# Fitting a nanobody to glucose 1-dehydrogenase

A tryptophan on one helix offers its broad aromatic ring to binders of this site on glucose 1-dehydrogenase from Rhodospirillales. Around it lie greasy patches, arginines and stretches of accessible backbone. The structures and binding effects described here all came from computation, not measurement.

Target: MIVTGGTRGIGAAIAETCAELGGRVVLTGRDEKAGAAIEGRIRATGGTARFIQDDVTAPGFPERLVDDVLGQERRIDVLVNNAGILSRSNAADCTDAEWDSVIATNVTAVFQLCRAVVPVMRRQFTADGRSGAIVNIASDWAVVGAHNAVAYGASKGAIAQLTRSMAVDHAKDGIRVNAVCPGDTETDMLLSGRGDEKREDVLSRLAQTIPLRRVGEPVDVAAAVAFLASDAASYVTGILLPVDGGNTAW

Starting nanobody: QVQLQESGGGLVQAGGSLRLSCAASGSDFIFLLMGWYRQAPGKQRELVAHSNHHGRANYADSVKGRFTISRDNAKNTVYLQMNSLKPEDTAVYYCNAIVKEDVDVLGDYWGQGTQVTVSS

In silico complex, binder last:
């Protein structure tokens, strides 16, 4: 299993959850110290993990990663595309640099890695009949609009259609392609603003408008990813799965 | 930095109406939750109403059916329509916003407050 952006938050939770379930995890990220810490935690609990420091937008990244994983792990059964960046602007204010950065990270890098992985999963399926799985981390904004999110929202909408297109095209290659749409998810956040409120009180106020009455945790998203990556989802392809406590069901 | 500016407070007779406004300025952040809290003299600050970025609202039991929260997300503005006002609604009304500043950064912002006084 490959997890991009696996050094913190949702990506780290995916790496840890899948390793606990017996997966052999290769995680990537830019932060060497954070990546080594996740690798060490997984190994300390008897799991199998390897961290590769790299940038998903770096030239040649897809080929380098695929060649490295095939050299060491010999196969790629699951790809999780989690690396991404947030952007806050409307169409009148979004600069070309901001737009290009969001598209390069959230769309182009995801496509290029998928393009490198699909031939591998196809060959594996032809050889032994074992299916590949691709899980894209989208957003609730892939399915609903938000203010001051034109580039980010467009990028996650593109991931939604990429997911559907690849699911249709590569079903014959034994590849399932799905997305998870996280809502408001708890992370190790610094609070800003006035600074006198406890983190628990801020999260409690957010939770009051969520149907499940709690802010999601990274492990909630990781559980959905693990399901979509597993044989339990063998008939599931081309979906956008909300993991948002019901926020987008209304 | 987000700044919240309340307006629309004042003196009103019991049974009357007021409309509060809170405008966010100096920010293009994503406003996950915007709403109103109130504090009467000698009491703790309490929720009046809030609305998330999907338009879902929550109200204190004491104001249900009398107060209505609405948002203009294009202007980052939240409104509180207060009808059938009672003397016990007398308080300083504070605007609150919870914003997503980055993938893993939340901002919690409060306005300066606006006085609402309901005379009997």
């Amino acid at each position: 299993m490959i997890v991009t952006g696996g050094t913190r938050g949702i990506g780290a939770a995916i790496a840890e959850t899948c390793a606990e379930l017996g997966g052999r995890v290769v995680l990537t990220g830019r932060d060497e110290k954070a990546g080594a810490a996740i690798e060490g935690r997984i190994r300390a609990t008897g799991g199998t993990a390897r961290f590769i420091q790299d940038d998903v937008t770096a030239p040649g990244f897809p080929e380098r990663l695929v060649d490295d994983v095939l050299g060491q792990e010999r196969r790629i059964d699951v790809l999780v595309n989690n690396a991404g960046i947030l952007s806050r602007s409307n169409a009148a204010d979004c600069t070309d640099a901001e737009w290009d950065s969001v598209i390069a990270t959230n769309v182009t890098a995801v496509f290029q890695l998928c393009r490198a992985v699909v031939p591998v999963m196809r060959r594996q399926f032809t050889a032994d009949g074992r299916s590949g799985a691709i899980v894209n981390i989208a957003s609730d904004w892939a399915v609903v609009g938000a203010h001051n999110a034109v580039a980010y929202g467009a990028s996650k909408g593109a991931i939604a259609q990429l997911t559907r297109s690849m699911a249709v095209d590569h079903a014959k290659d034994g590849i399932r392609v799905n997305a998870v749409c996280p809502g408001d998810t708890e992370t190790d956040m610094l609070l800003s603003g006035r600074g006198d409120e406890k983190r628990e009180d801020v999260l409690s106020r957010l939770a009051q408008t969520i149907p499940l009455r709690r802010v999601g945790e990274p492990v909630d998203v990781a559980a959905a990813v693990a399901f979509l990556a597993s044989d339990a989802a063998s008939y599931v392809t081309g979906i956008l799965l909300p993991v948002d406590g019901g926020n987008t069901a209304w | 930095q987000v700044q919240l500016q309340e307006s629309g407070g004042g003196l009103v007779q019991a049974g009357g109406s007021l409309r509060l406004s809170c405008a966010a300025s100096g920010s293009d952040f994503i406003f996950l939750l915007m709403g109103w809290y109130r504090q009467a003299p000698g009491k703790q600050r309490e929720l009046v109403a809030h609305s998330n970025h999907h338009g879902r609202a929550n109200y204190a039991d004491s104001v249900k059916g009398r107060f209505t929260i609405s948002r203009d997300n294009a202007k980052n503005t939240v409104y509180l329509q207060m009808n059938s006002l009672k003397p016990e609604d007398t308080a300083v009304y504070y605007c609150n916003a919870i914003v997503k500043e980055d993938v893993d950064v939340l901002g919690d912002y409060w306005g300066q407050g606006t006085q609402v006084t309901v005379s009997s």

Residues are numbered sequentially along each chain, not by an antibody scheme. Initially, the binder's CDR1 lay against target Leu86, Arg88 and Trp141, CDR2 met Gln208 and Thr209, and CDR3 reached from Arg8 to Arg205. Each trial made replacements in the template, the best binder so far, and was compared with it.

## 1. Positions 98 and 102

With tyrosine in place of Ile98 and glutamate in place of Asp102, predicted affinity fell. Ile98 in CDR3 had nestled against target Val202, Arg205 and Leu206, while Asp102 was peripheral. Tyrosine may have been too bulky, but the variant could not be placed reliably, so that is a guess.

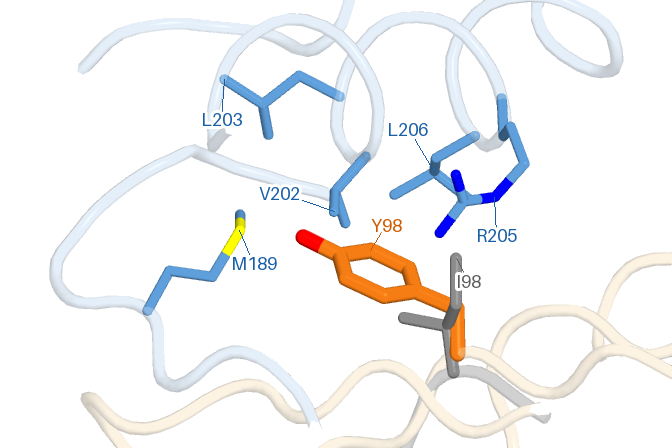
Tyrosine in place of Ile98 near target Val202, Arg205 and Leu206, with the old side chain gray, the new one orange and target residues blue. Each close-up shows one of several predicted models, with close polar atoms joined by dashes; the discussion ignores those that don't recur across predictions.

## 2. Positions 30, 102 and 105

Arginine in place of Ile30, glycine in place of Asp102 and threonine in place of Val105 made a poorer predicted binder. Its position on the target was uncertain. Ile30 in CDR1 had rested on target Leu86, Arg88 and Trp141, a largely greasy, partly positive surface that arginine may suit badly.

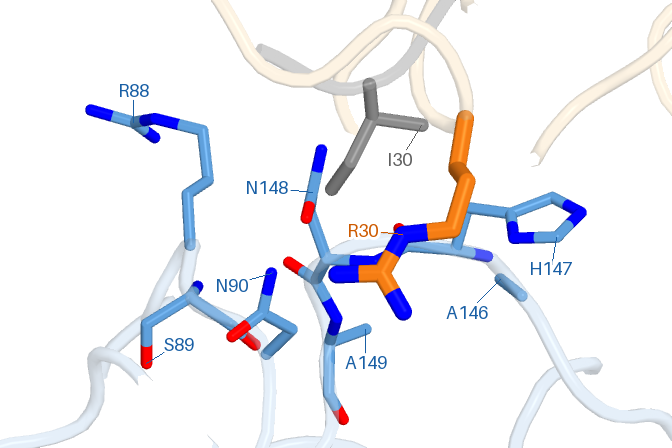
Arginine in place of Ile30, overlaid on the earlier design's pose near target Arg88, His147 and Asn148.

## 3. Positions 30 and 103

Glutamine in place of Ile30 and phenylalanine in place of Val103 left predicted affinity about the same. Gln30 kept target Arg88 and Trp141 but lost Leu86, while Phe103 in CDR3 held Leu86 and added Tyr152. The loss and gain may have offset each other.

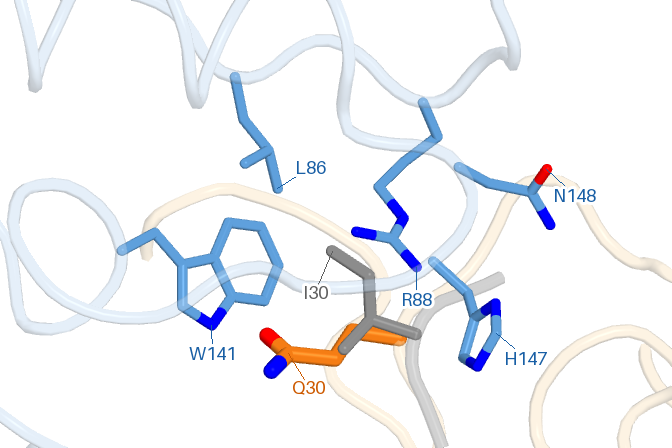
Glutamine in place of Ile30, with target Leu86, Arg88 and Trp141.

## 4. Position 54

With methionine in place of His54, predicted affinity hardly moved. This CDR2 histidine had only brushed target Asp140, Val144 and Asn247, and methionine merely grazed Val144 and Thr248, so little was probably at stake.

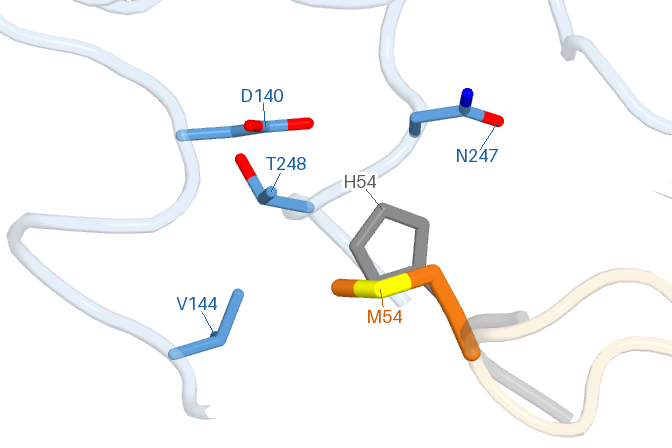
Methionine in place of His54, with target Asp140, Val144, Asn247 and Thr248.

## 5. Position 105

Threonine in place of Val105 gave higher predicted affinity and entered the template. Both of these similarly shaped side chains only skimmed target Met189 and Leu190, so local contacts did not explain the gain. The new contacts were in CDR1: the backbone of Phe29 hydrogen-bonded to target Asn148, Ile30 reached that same residue, and Leu32 met Trp141.

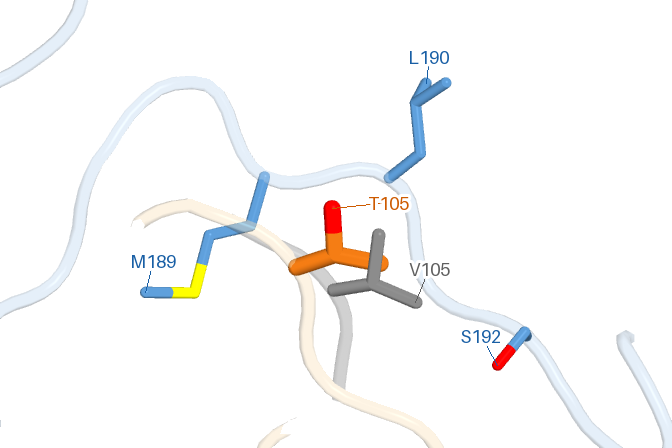
Threonine in place of Val105, with target Met189, Leu190 and Ser192.

## 6. Position 29

With isoleucine in place of Phe29, predicted affinity was lower. The backbone hydrogen bond to target Asn148 disappeared, and Ile29 only grazed Arg88. Binder Ile30 also lost target Leu86, and binder His53 lost Trp141, suggesting that the replacement unsettled the surrounding loops in this template.

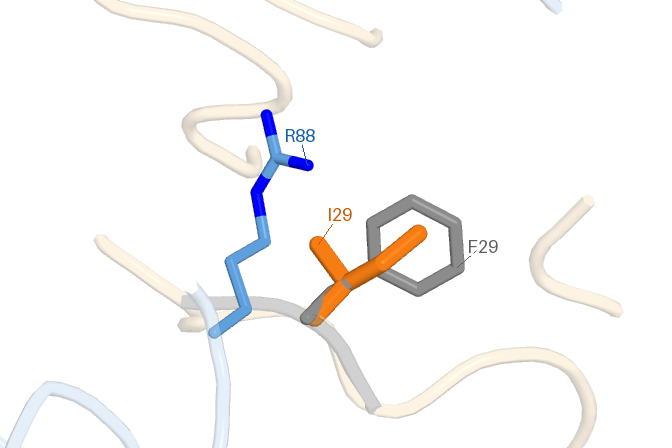
Isoleucine in place of Phe29, beside target Arg88.

## 7. Positions 30, 53 and 103

Arginine in place of Ile30, serine in place of His53 and isoleucine in place of Val103 produced a poorer predicted binder. Arg30 formed salt bridges with target Asp140 and Asp184 but left Leu86, Arg88 and Asn148. Ser53 lost the histidine's hold on Trp141 and Asp184, and Ile103 sat only loosely by Leu86. The new charge pairs apparently could not repay the lost packing.

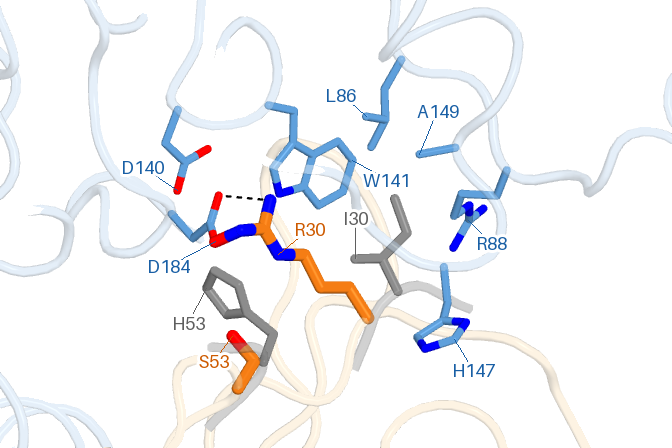
Arginine in place of Ile30 and serine in place of His53, with target Leu86, Asp140, Trp141 and Asp184.

## 8. Positions 57 and 102

After isoleucine went in place of Ala57 and threonine in place of Asp102, predicted affinity held level. Position 57 stayed clear of the target, and position 102 still just brushed Leu86. Binder Glu101 gained a salt bridge with target Arg88 while binder Asp104 lost its own with Arg8, perhaps an even trade.

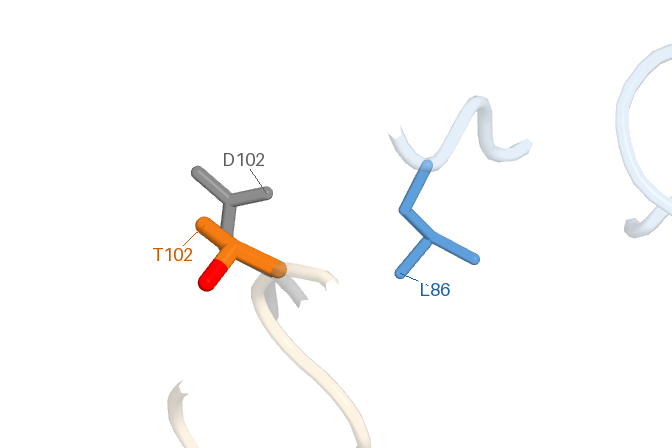
Threonine in place of Asp102, beside target Leu86.

## 9. Position 104

Glutamine in place of Asp104 made a comparable predicted binder. The salt bridge to target Arg8 went, but glutamine still lay against that arginine and hydrogen-bonded to the backbone of Gly9, while its own backbone bonded to Thr187 and Asp188. Neutral polar contacts evidently could substitute for the charge.

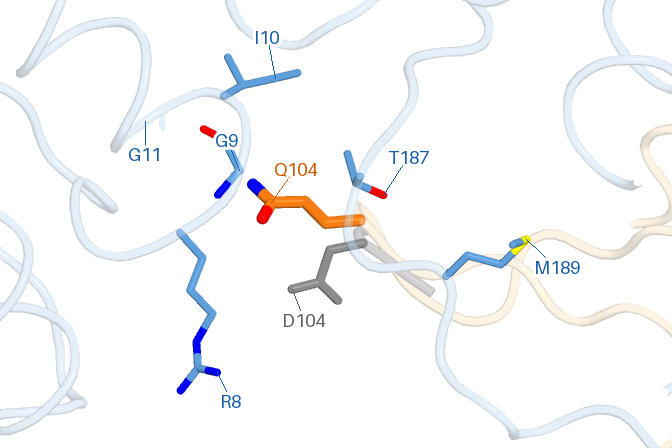
Glutamine in place of Asp104, with target Arg8, Gly9 and Thr187.

## 10. Positions 31, 99 and 102

With valine in place of Phe31, threonine in place of Val99 and threonine in place of Asp102, predicted affinity rose. All three joined the template. Positions 31 and 99 had no lasting target contact before or after, and position 102 stayed at the edge of Leu86. As in trial 8, binder Glu101 gained a salt bridge to target Arg88, possibly helped by losing its negative neighbour.

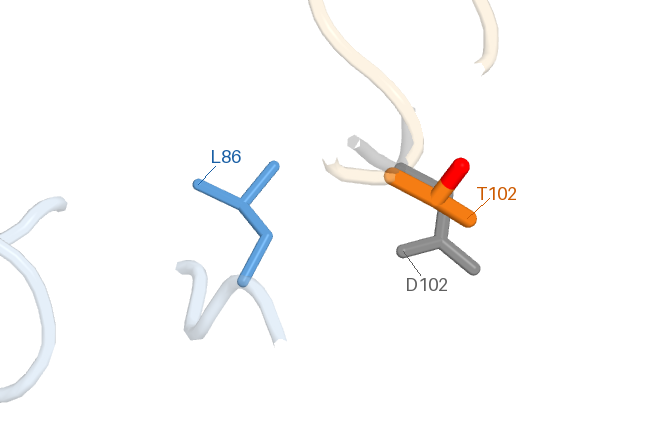
Threonine in place of Asp102, next to target Leu86.

## 11. Position 58

Lysine in place of Asn58 lowered predicted affinity. The CDR2 asparagine had lightly touched target Gln208, Thr209 and Arg213. Lysine leaned on Gln208 but brought its positive charge close to Arg213, and repulsion is the likely explanation.

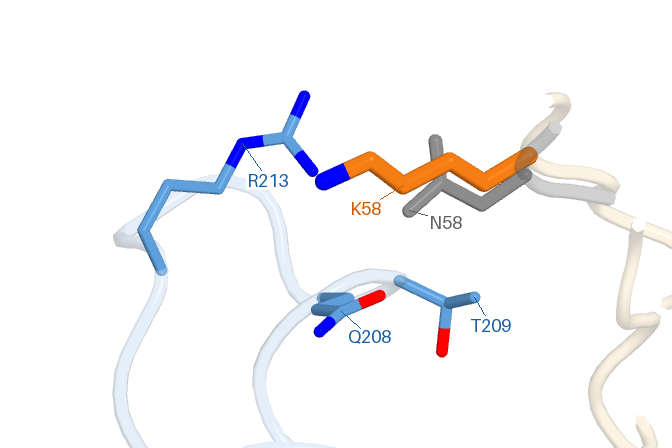
Lysine in place of Asn58, with target Gln208, Thr209 and Arg213.

## 12. Positions 100, 105 and 108

Isoleucine in place of Lys100, lysine in place of Thr105 and tryptophan in place of Asp108 made a far poorer predicted binder. No dependable arrangement of the complex emerged. In the template, Lys100 had lain against target Leu86 and Trp141, Thr105 against Met189, and Asp108 had formed a salt bridge with Arg205. Tryptophan cannot make that bridge, though any of the three replacements could have contributed.

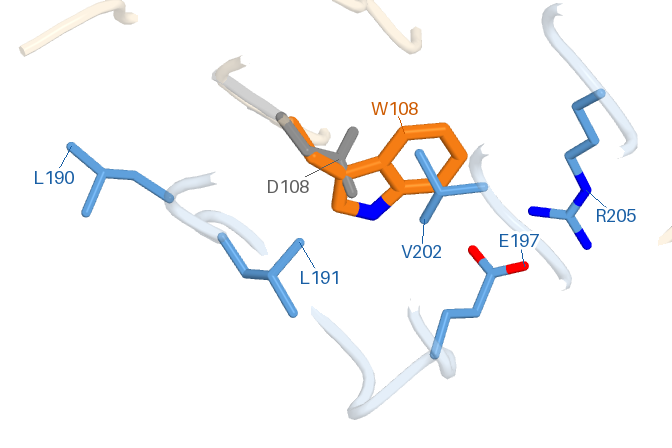
Tryptophan in place of Asp108, with target Glu197, Val202 and Arg205.

## 13. Position 99

With valine in place of Thr99, predicted affinity fell. This reversed one replacement from trial 10 and so isolated a benefit of threonine. Neither residue held a steady contact with the target, leaving the cause unexplained, though an effect on CDR3's shape is plausible.

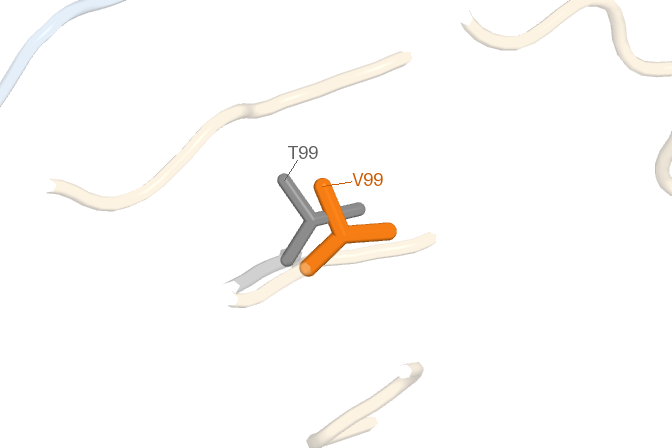
Valine in place of Thr99, with no target residue near enough to draw.

## 14. Positions 30, 104 and 106

With proline in place of Ile30, valine in place of Asp104 and methionine in place of Leu106, predicted affinity was far lower. Ile30 had spanned target Leu86, Arg88, Trp141, Asn148 and Ala149, whereas proline kept only Trp141. Binder Phe29 lost its bond to Asn148, and binder Glu101 its salt bridge. Val104 preserved the contacts with target Arg8 and Thr187, and Met106 gained backbone bonds to Met189 and Leu191, so suspicion falls mainly on proline.

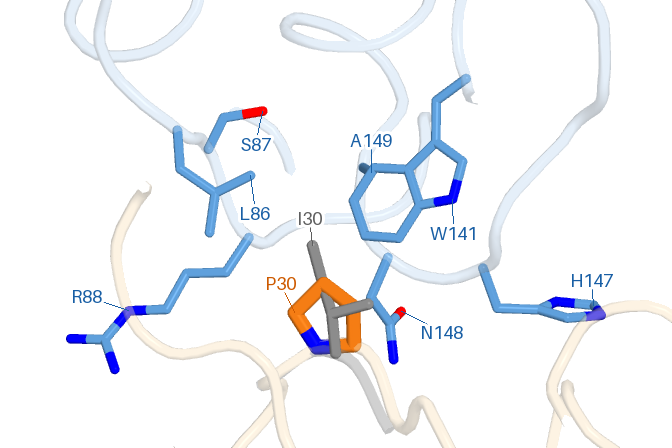
Proline in place of Ile30, with target Leu86, Arg88, Trp141 and Asn148.

## 15. Positions 29 and 53

Asparagine in place of Phe29 and lysine in place of His53 left predicted affinity essentially unchanged. Asn29 kept the backbone bond to target Asn148. Lys53 stayed against Trp141 and added salt bridges to Asp140 and Asp184. The cost of stripping water from those charges may have cancelled their benefit.

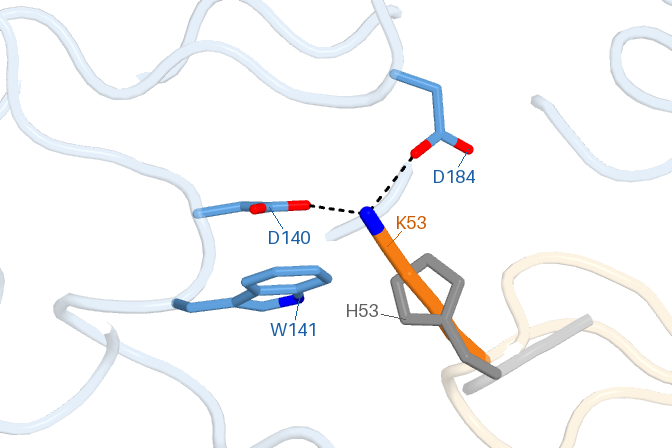
Lysine in place of His53, with target Asp140, Trp141 and Asp184.

## 16. Positions 29 and 103

Isoleucine in place of both Phe29 and Val103 gave a better predicted binder, which became the template. Unlike in trial 6, Ile29 retained the backbone bond to target Asn148. The longer Ile103 added Gly84 to valine's contacts with Ile85 and Leu86, and binder Asp104 gained a backbone bond to Met189. Fuller packing may have helped, but both replacements had appeared in poorer designs, so context seems to matter.

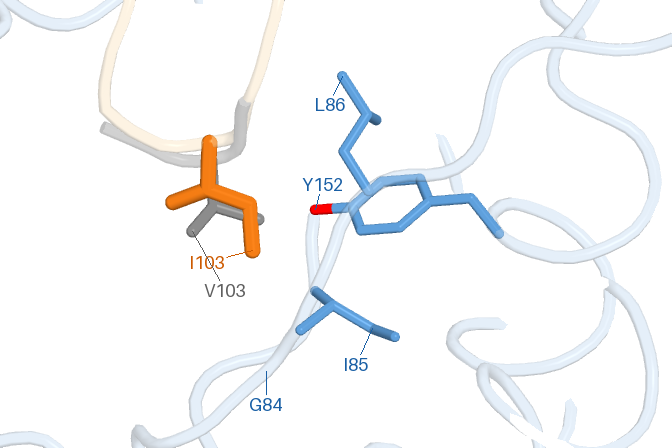
Isoleucine in place of Val103, with target Gly84, Ile85 and Leu86.

## 17. Positions 52, 100 and 105

With tyrosine in place of Asn52, serine in place of Lys100 and asparagine in place of Thr105, predicted affinity fell sharply. Tyr52 traded a hydrogen bond with target Thr209 for bonds to Asp184 and Asn247. The short Ser100 scarcely reached Leu86 and Trp141, and Asn105 kept Met189 but lost Leu191. Thinner packing probably contributed, though no replacement was isolated.

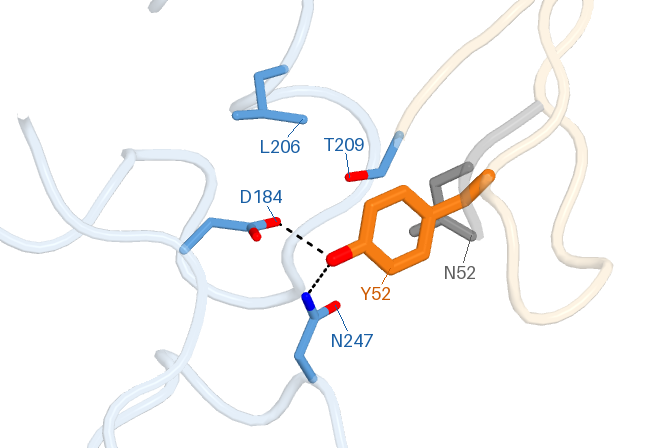
Tyrosine in place of Asn52, with target Asp184, Thr209 and Asn247.

## What the predictions favor

The best design came from trial 16 and carried Ile29, Val31, Thr99, Thr102, Ile103 and Thr105. Its predicted affinity was far higher than the starting nanobody's, with moderate confidence in the modelled interface.

Final nanobody: QVQLQESGGGLVQAGGSLRLSCAASGSDIIVLLMGWYRQAPGKQRELVAHSNHHGRANYADSVKGRFTISRDNAKNTVYLQMNSLKPEDTAVYYCNAITKETIDTLGDYWGQGTQVTVSS

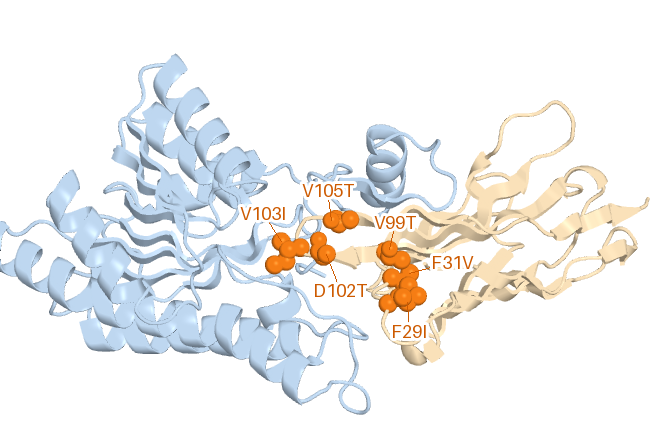
The final complex, with the target pale blue, the binder pale orange and side chains that differ from the start as orange spheres.

The predictions favor covering the target's Leu86 and Trp141 region with hydrocarbon: isoleucine at binder positions 30 and 103, and the long stem of Lys100. Binder Leu32, Leu33 and Ile98 cover target Leu206. Acidic Glu101 and Asp108 pair with target Arg88 and Arg205, while position 104 accepts aspartate or glutamine beside Arg8.

Hydrogen bonds complete the modelled fit, from CDR1's backbone to target Asn148, CDR3's backbone to the strand around Met189 and Leu191, and binder His50 and Asn52 to Gln208 and Thr209. Threonine is preferred over valine at binder positions 99 and 105.

The predictions argue against lysine at binder position 58, beside target Arg213. With less certainty, since these came in combinations, they also discourage arginine or proline at 30, bulky aromatics at 52, 98 or 108, and shortening Lys100.